Q: What is the target?

A: It is profilin, an actin-binding protein, here from the Neopterygii group of fishes.

Q: The target sequence is: MSWDSYIDSLMAEGDVEDAAIVGCESGQESVWAASKGGLFATITQAETRALVSKDRSGLFAGGCTIAGMKCTVLRDALNSDGQNTMDIRTKASDKMPDTYCICVGKSHKGLVFLRGRKDTHGGKLNSKIFPIIEHLRKSGY

The starting 67-residue minibinder is: QAKIRRQLKEAFEKFEEVYEEAEDKFAEVFKGDEDSPEGQAEYAKIRVEFQKGMDAFVKRYNEIMAQ

Modelled complex:
Amino acid sequence: MSWDSYIDSLMAEGDVEDAAIVGCESGQESVWAASKGGLFATITQAETRALVSKDRSGLFAGGCTIAGMKCTVLRDALNSDGQNTMDIRTKASDKMPDTYCICVGKSHKGLVFLRGRKDTHGGKLNSKIFPIIEHLRKSGY
Amino acid sequence: QAKIRRQLKEAFEKFEEVYEEAEDKFAEVFKGDEDSPEGQAEYAKIRVEFQKGMDAFVKRYNEIMAQ
């Protein structure tokens, strides 16, 4: 299955408004695929490196940035084997007054990002990501 | 195969309920000053319970998949 096909599958159910698969290996950070018209196509190397950093100590107090959106981290097990997910909510801003759930999953080589429609609960995102990450990791990705 | 699919469906539904409960609690903190020491302390309490729920889901998921 191509990375674009993964994006299509993730977008098909209507609860997901933005999705991306981003390589996270050191020195090779780049967007492999993303939904058309979404912001996740703009995820930067710096944002990716910050999310996968071994040093997690600032995430809860300082939050994170994803595609330029400042976010609050609700739960972080991204680097915890057997879970490898992180639950996030965007902060309101003048440009984006509504807030949205984001879920991030980490495989061996990449990150899967999902952002829900307004008022979508993050559990629906996590339920989609967790099995995908398990599958990718079993496949060596 | 039907049994495994039913068990997974039930596990995901239970996890989504736990998740929604956690989101409701976070929303109450968002209404206040989430950056204050009091807001951050409340976040930390919610995270402990949320992580316990996630741990329980992963344990159940792995049990189902090992059948």
């Amino acid at each position: 299955m191509s990375w674009d096909s993964y994006i299509d599958s993730l977008m098909a159910e209507g609860d997901v408004e933005d999705a991306a698969i981003v390589g996270c290996e050191s020195g090779q950070e780049s967007v492999w695929a993303a939904s058309k018209g979404g912001l996740f196509a703009t995820i930067t190397q710096a944002e990716t490196r910050a999310l996968v950093s071994k040093d997690r100590s600032g995430l809860f107090a300082g939050g994170c940035t994803i595609a330029g959106m400042k976010c609050t981290v609700l739960r972080d097990a991204l680097n915890s084997d057997g879970q490898n997910t992180m639950d996030i909510r965007t902060k309101a801003s003048d440009k984006m007054p509504d807030t949205y759930c984001i879920c991030v999953g980490k495989s061996h080589k990449g990150l899967v990002f999902l952002r829900g429609r307004k008022d979508t609960h993050g559990g629906k995102l996590n339920s989609k990501i967790f099995p995908i990450i398990e599958h990718l990791r079993k496949s060596g990705y | 195969q039907a049994k495994i699919r039913r068990q997974l469906k039930e596990a995901f539904e239970k996890f989504e309920e736990v998740y929604e409960e956690a989101e409701d609690k976070f929303a109450e903190v968002f209404k206040g000053d989430e950056d204050s020491p009091e807001g951050q302390a409340e976040y930390a309490k919610i995270r402990v319970e949320f992580q316990k729920g996630m741990d329980a889901f992963v344990k159940r998921y792995n049990e189902i998949m090992a059948q």

Where does it sit?

A: Its two helices lie across target strands carrying T72 to R75, D87 and R89, the target helix beginning at G122, and target loop residues F60, Q83 and H121. All structures and binding effects here are computed predictions, not laboratory measurements. Each variant mutates the template, meaning the best binder so far, and is compared with it.

Q: Binder R47 rests against target F60 and L74, and binder F57 against target F130. Is R47H/F57I a gain, a loss or neutral for binding?

A: A large predicted loss. H47 keeps target F60 but trades packing on L74 for a hydrogen bond to its backbone, while I57 makes no lasting contact. Reduced packing at either position could be responsible.

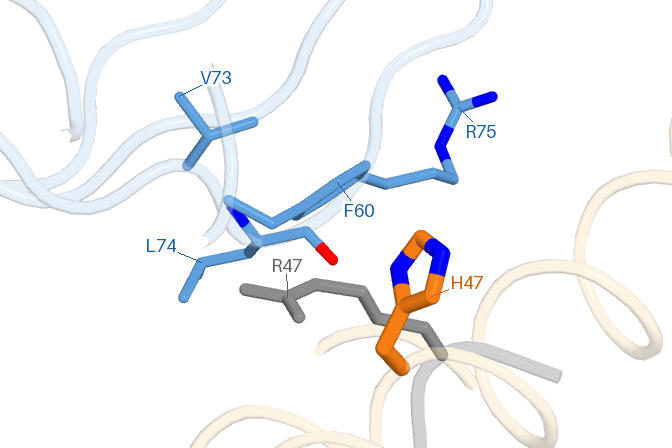
R47H is shown near target F60 and L74, with the old side chain gray, the new one orange and target residues blue. Dashes in these pictures mark polar contacts in a single prediction; only those that persist from model to model count as bonds in the text.

Q: Binder Y19 hydrogen-bonds to target D87 and lies against G122, G123 and N126. Can I make Y19K without worrying about losing binding?

A: No, predicted binding drops sharply. K19 forms a salt bridge with target D87 and hydrogen bonds to N126 and the G122 backbone. Even so, a flexible charged chain may fill this spot less well than a ring.

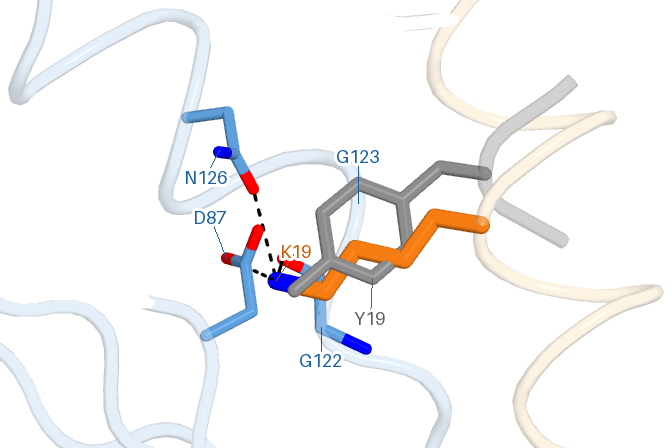
Y19K is shown with target D87, G122, G123 and N126.

Q: Binder F50 contacts target R75 and D87, and binder M54 contacts target R75 and F130. Does F50E/M54L render the binder less effective?

A: Yes, less effective in the model. E50 puts a negative charge near target D87, and L54 touches target R75 and Q83 but misses F130. Repulsion is a plausible cause, though the two mutations are not separated.

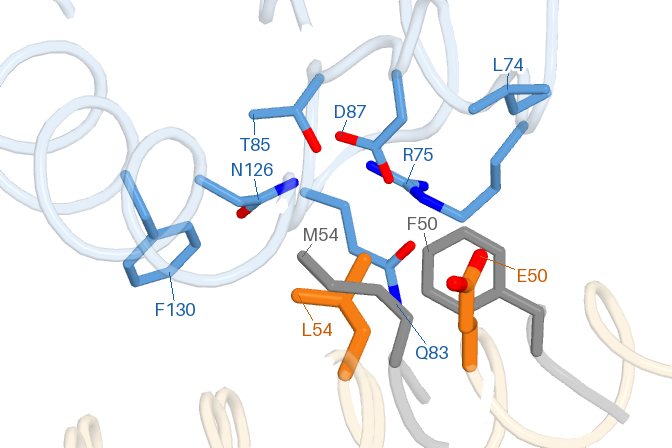
F50E/M54L is shown with target R75, Q83, D87 and F130.

Q: Binder E23 forms a salt bridge with target R89 and hydrogen bonds to H121 and the G122 backbone, while binder F26 touches target L74. Does E23Q/F26W reduce affinity?

A: Yes, it reduces predicted affinity. Q23 loses the salt bridge and the hydrogen bond to target H121, while W26 still meets target L74. The cost could come from those lost bonds or from tryptophan's bulk.

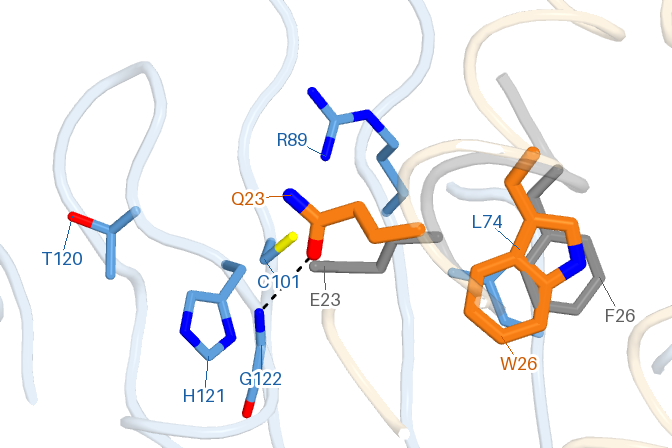
E23Q/F26W is shown with target L74, R89, H121 and G122.

Q: Binder Q51 hydrogen-bonds to target R75 and Q83, next to where binder F50 covers target R75 and D87. How would you label F50S/Q51Y: gain, loss or neutral?

A: A predicted loss. S50 reaches only target R75, and Y51 exchanges both hydrogen bonds for one to the target's D76 backbone. Serine may leave a gap, but either mutation could contribute.

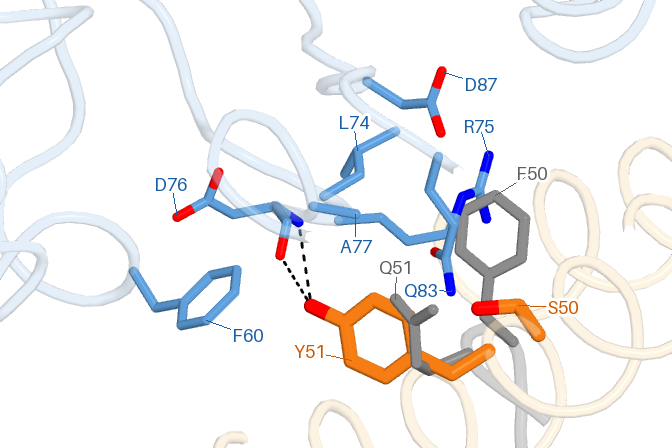
F50S/Q51Y is shown with target R75, D76, Q83 and D87.

Q: Binder V58 nestles against target Q83 and F130. Is V58N safe for binding?

A: No, binding is expected to fall steeply. N58 keeps both neighbors and hydrogen-bonds to the target's G82 backbone, but binder M54 loses target F130. Burying a polar amide beside that ring probably costs more than one bond repays.

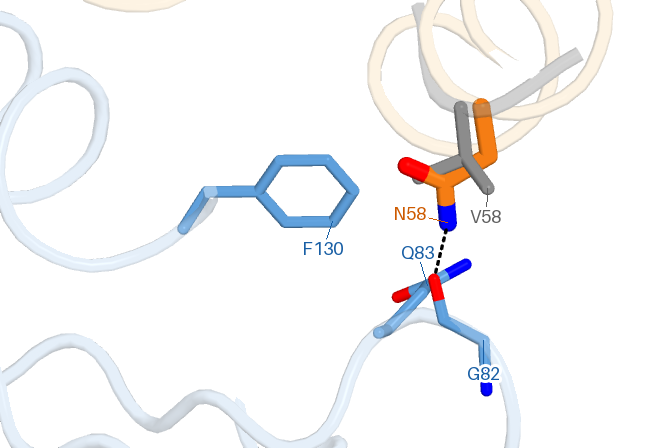
V58N is shown with target G82, Q83 and F130.

Q: Binder E20 leans on target H121. Does E20S make the binder less effective?

A: No, it is predicted to be about equally effective, and the template stays. S20 only grazes target H121, suggesting that this contact contributes little.

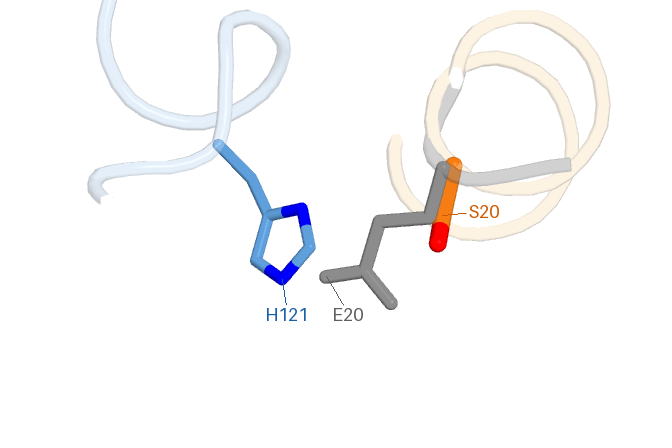
E20S is shown beside target H121.

Q: Back at binder R47, which contacts target F60 and L74, does R47K lower affinity?

A: Yes, computed affinity falls greatly. K47 retains target F60 but loses L74, and binder F30 loses target R89. Since the charge is unchanged, arginine's reach and flat guanidinium group seem to be what matter.

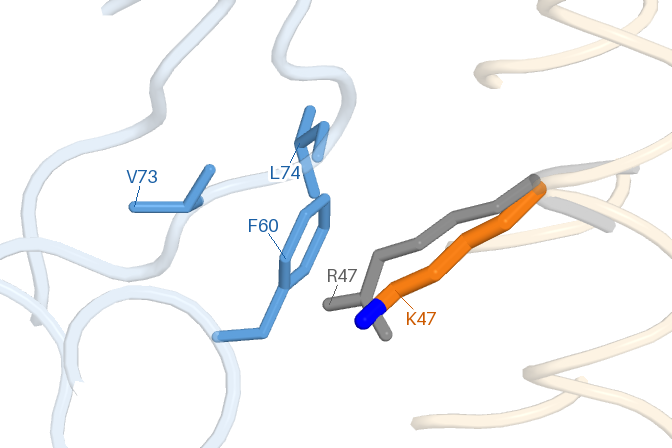
R47K is shown with target F60, V73 and L74.

Q: Binder E20 touches target H121, and binder Y61 touches target F130. Is E20N/Y61M a gain, a loss or neutral?

A: A loss in the model. N20 still meets target H121, but M61 has no stable contact, and binder F12 loses target P131. That points toward position 61 without isolating it.

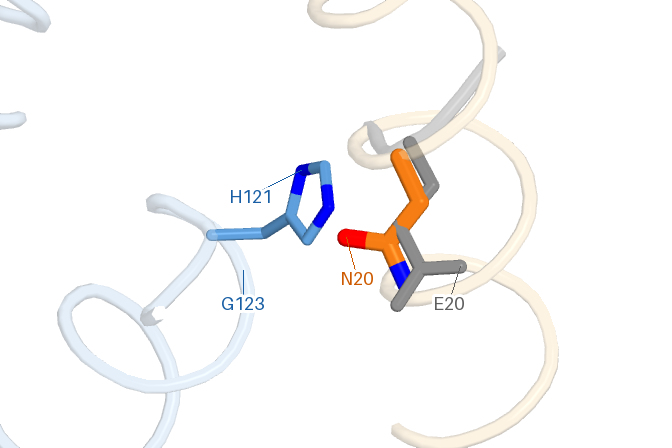
E20N is shown with target H121 and G123.

Q: Can I change only that neighbor of target F130, with Y61I, and keep binding?

A: No, predicted binding drops. I61 makes no sustained contact, and binder F12 comes away from target S127 and P131. Staying in touch with target F130 may help seat this end of the binder.

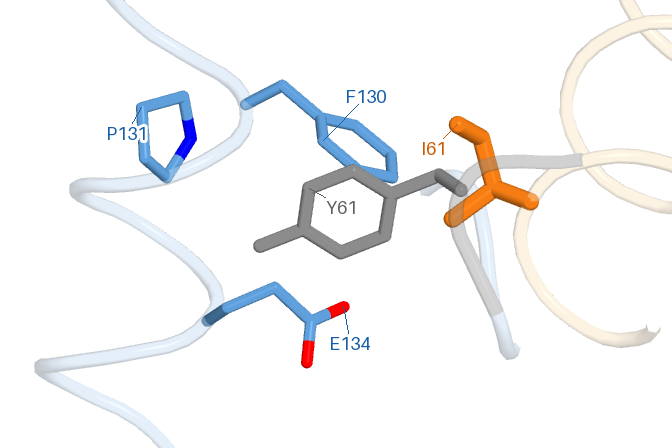
Y61I is shown with target F130, P131 and E134.

Q: Binder F50 sits against target R75 and D87. Does F50W leave the binder less effective?

A: Yes, less effective by prediction. W50 adds target L74, but binder R47 loses that same residue and binder Q51 loses target R75. The larger ring appears to displace its neighbors.

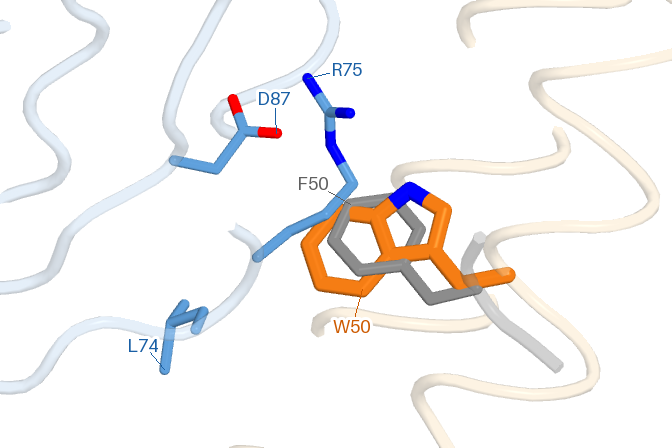
F50W is shown with target L74, R75 and D87.

Q: Binder Q1 has no lasting target contact, while binder Y19 bonds to target D87 beside G122, G123 and N126. Does Q1S/Y19H reduce affinity?

A: No, it raises predicted affinity, and both mutations enter the template. H19 keeps that hydrogen bond and those neighbors, and binder Y61 gains a bond to target E134, though binder E16 loses one to target S127. A compact polar ring may fit better against the glycines, but a contribution from Q1S cannot be excluded.

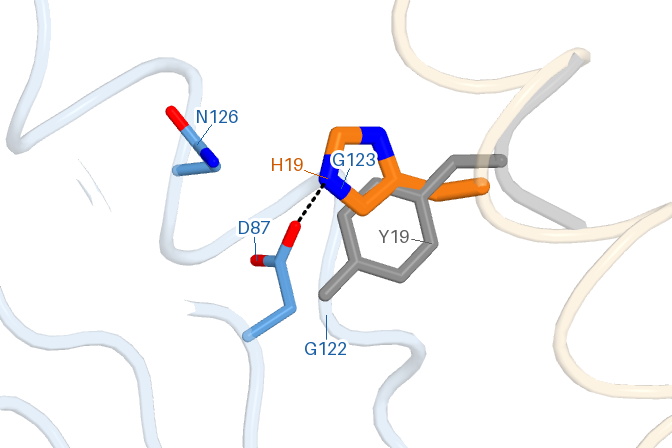
Y19H is shown with target D87, G122, G123 and N126.

Q: In this template, binder Y43 only brushes target T72. Is Y43L a gain, a loss or neutral?

A: A predicted gain, and it is carried forward. L43 has no steady contact itself, but binder F30 now reaches target L74. The benefit may be indirect, with a smaller side chain letting nearby residues settle.

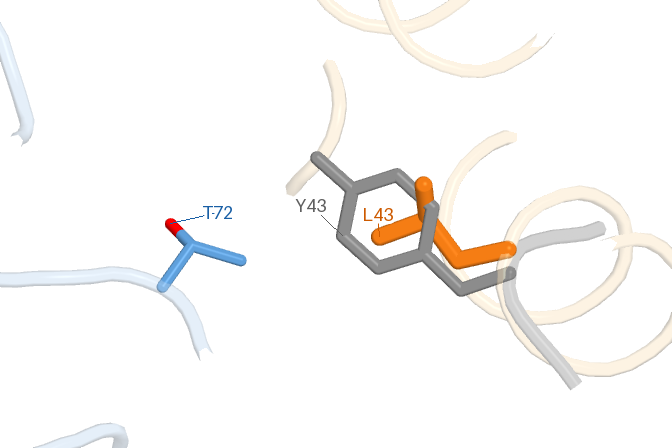
Y43L is shown beside target T72.

Q: Binder F26 rests on target L74. Can I introduce F26E without sacrificing binding?

A: Yes, predicted binding holds about steady, though the template keeps F26. E26 still touches target L74 and forms a salt bridge with R75, while binder F30, R47 and F50 each lose a contact. The gains and losses may cancel.

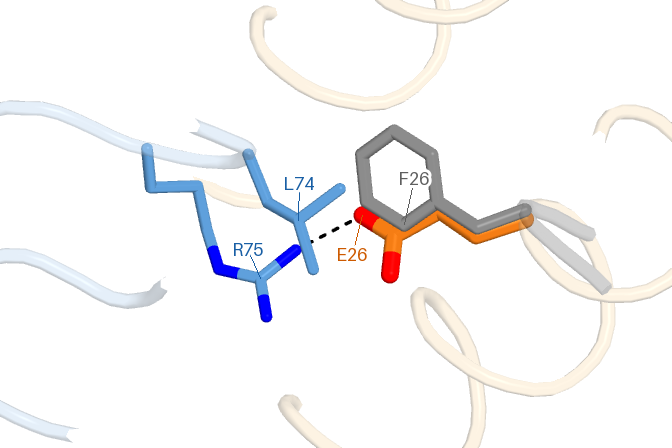
F26E is shown with target L74 and R75.

Q: Binder F15 lies against target N126 and S127, and binder E23 bonds to target H121 and the G122 backbone. Does F15H/E23S render the binder less effective?

A: No, it is about equally effective in the model, so the template is unchanged. H15 hydrogen-bonds to target N126 and S127, while S23 scarcely reaches target H121. The mutations may offset each other, or both may matter little.

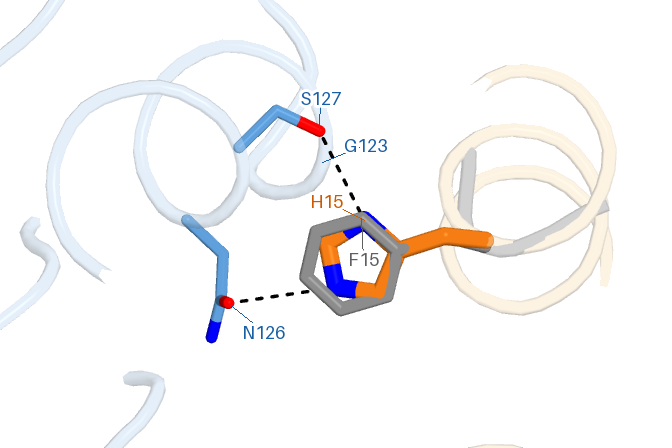
F15H is shown with target G123, N126 and S127.

Q: Does F15Q alone, replacing the ring beside target N126 and S127, reduce affinity?

A: No, predicted affinity rises, and F15Q joins the template. Q15 hydrogen-bonds to target S127 and the G123 backbone. Binder F12 picks up target F130 and P131, and binder E16 regains its bond to target S127. A slimmer, flexible side chain may let this helix seat better.

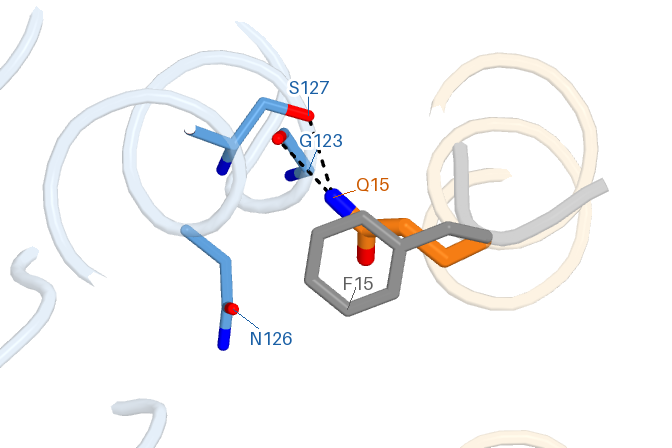
F15Q is shown with target G123, N126 and S127.

Q: Binder V58 still contacts target Q83 and F130. Would you call V58L a gain, a loss or neutral?

A: Neutral by prediction, so V58 stays. L58 keeps both contacts and adds target G82. Set beside V58N, this suggests that nonpolar character matters more here than exact size.

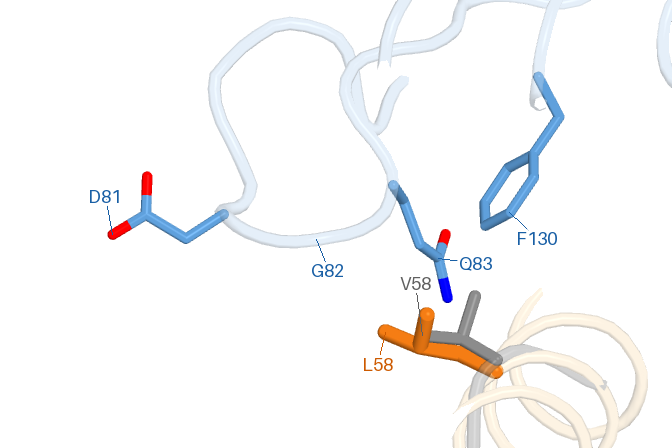
V58L is shown with target G82, Q83 and F130.

Q: Binder Q15 bonds to target S127 and the G123 backbone. Can I use Q15M without losing binding?

A: Yes, binding is expected to stay about level, and the template retains Q15. M15 packs against target N126 and S127 without those hydrogen bonds. A flexible, unbranched shape may therefore count for more than polarity.

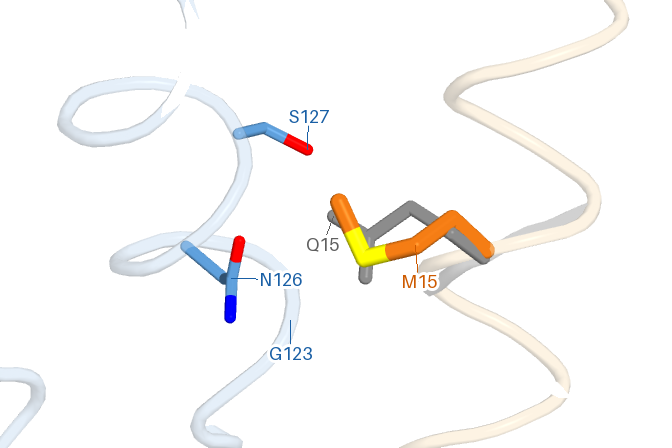
Q15M is shown with target G123, N126 and S127.

Q: Binder E23 bonds to target H121 and the G122 backbone, while binder Y61 touches target F130 and bonds to E134. Does E23L/Y61N reduce affinity?

A: No, computed affinity is about the same, and neither mutation is kept. L23 lies against target R89, C101 and H121, perhaps replacing hydrogen bonds with packing. N61 preserves both target partners, whereas methionine and isoleucine lost contact in an earlier template, so a ring may be unnecessary there.

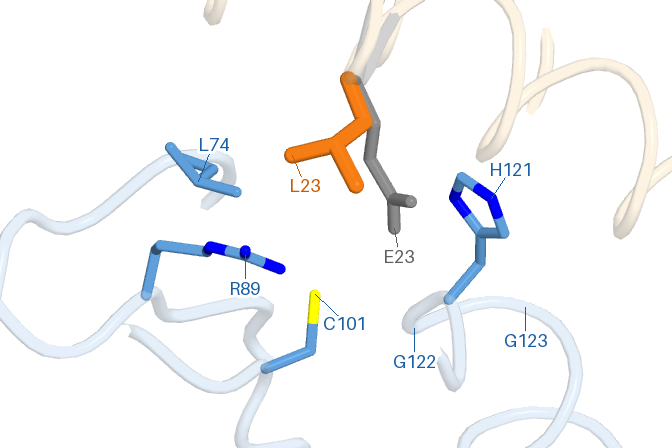
E23L is shown with target R89, C101 and H121.

Q: Which design is best overall?

A: The one carrying Q1S/F15Q/Y19H/Y43L. It is predicted to bind far better than the start, and its interface is modelled with confidence. Its sequence is: SAKIRRQLKEAFEKQEEVHEEAEDKFAEVFKGDEDSPEGQAELAKIRVEFQKGMDAFVKRYNEIMAQ

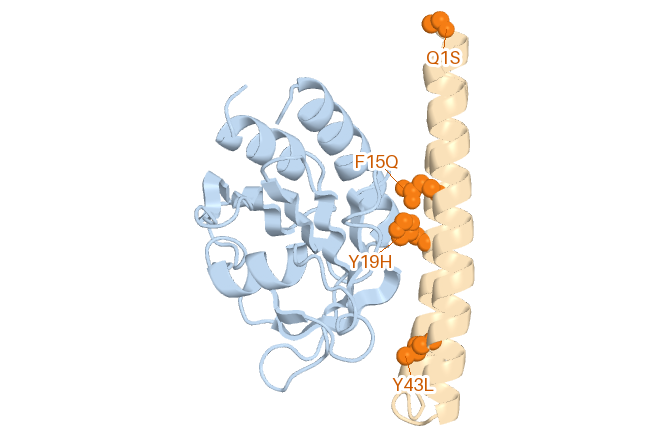
The final complex is shown with the target pale blue, the binder pale orange and side chains that differ from the start as orange spheres.

Q: What does this target want from a binder?

A: On the binder's second helix, the predictions favor arginine at 47 against target F60 and L74, phenylalanine at 50 over target R75 and D87, and nonpolar valine or leucine at 58 beside target Q83 and F130. They also favor a residue at 61 that touches target F130 and can hydrogen-bond to E134.

On the first helix, they favor histidine at 19, seen together with Q1S, bonding to target D87, and flexible glutamine or methionine at 15 near target S127. Binder positions 20, 23 and 26 look more tolerant, although E23Q/F26W scores below its template. At the edge of the site, binder position 43 does better with leucine than tyrosine.

The predictions disfavor lysine at binder 19 or 47, tryptophan at 50, asparagine at 58 and isoleucine at 61. Paired mutations that shrink position 50, make it acidic near target D87, or replace both R47 and F57 also fare poorly. Overall, they favor preserving close fit, since an added hydrogen bond or salt bridge does not reliably improve predicted binding.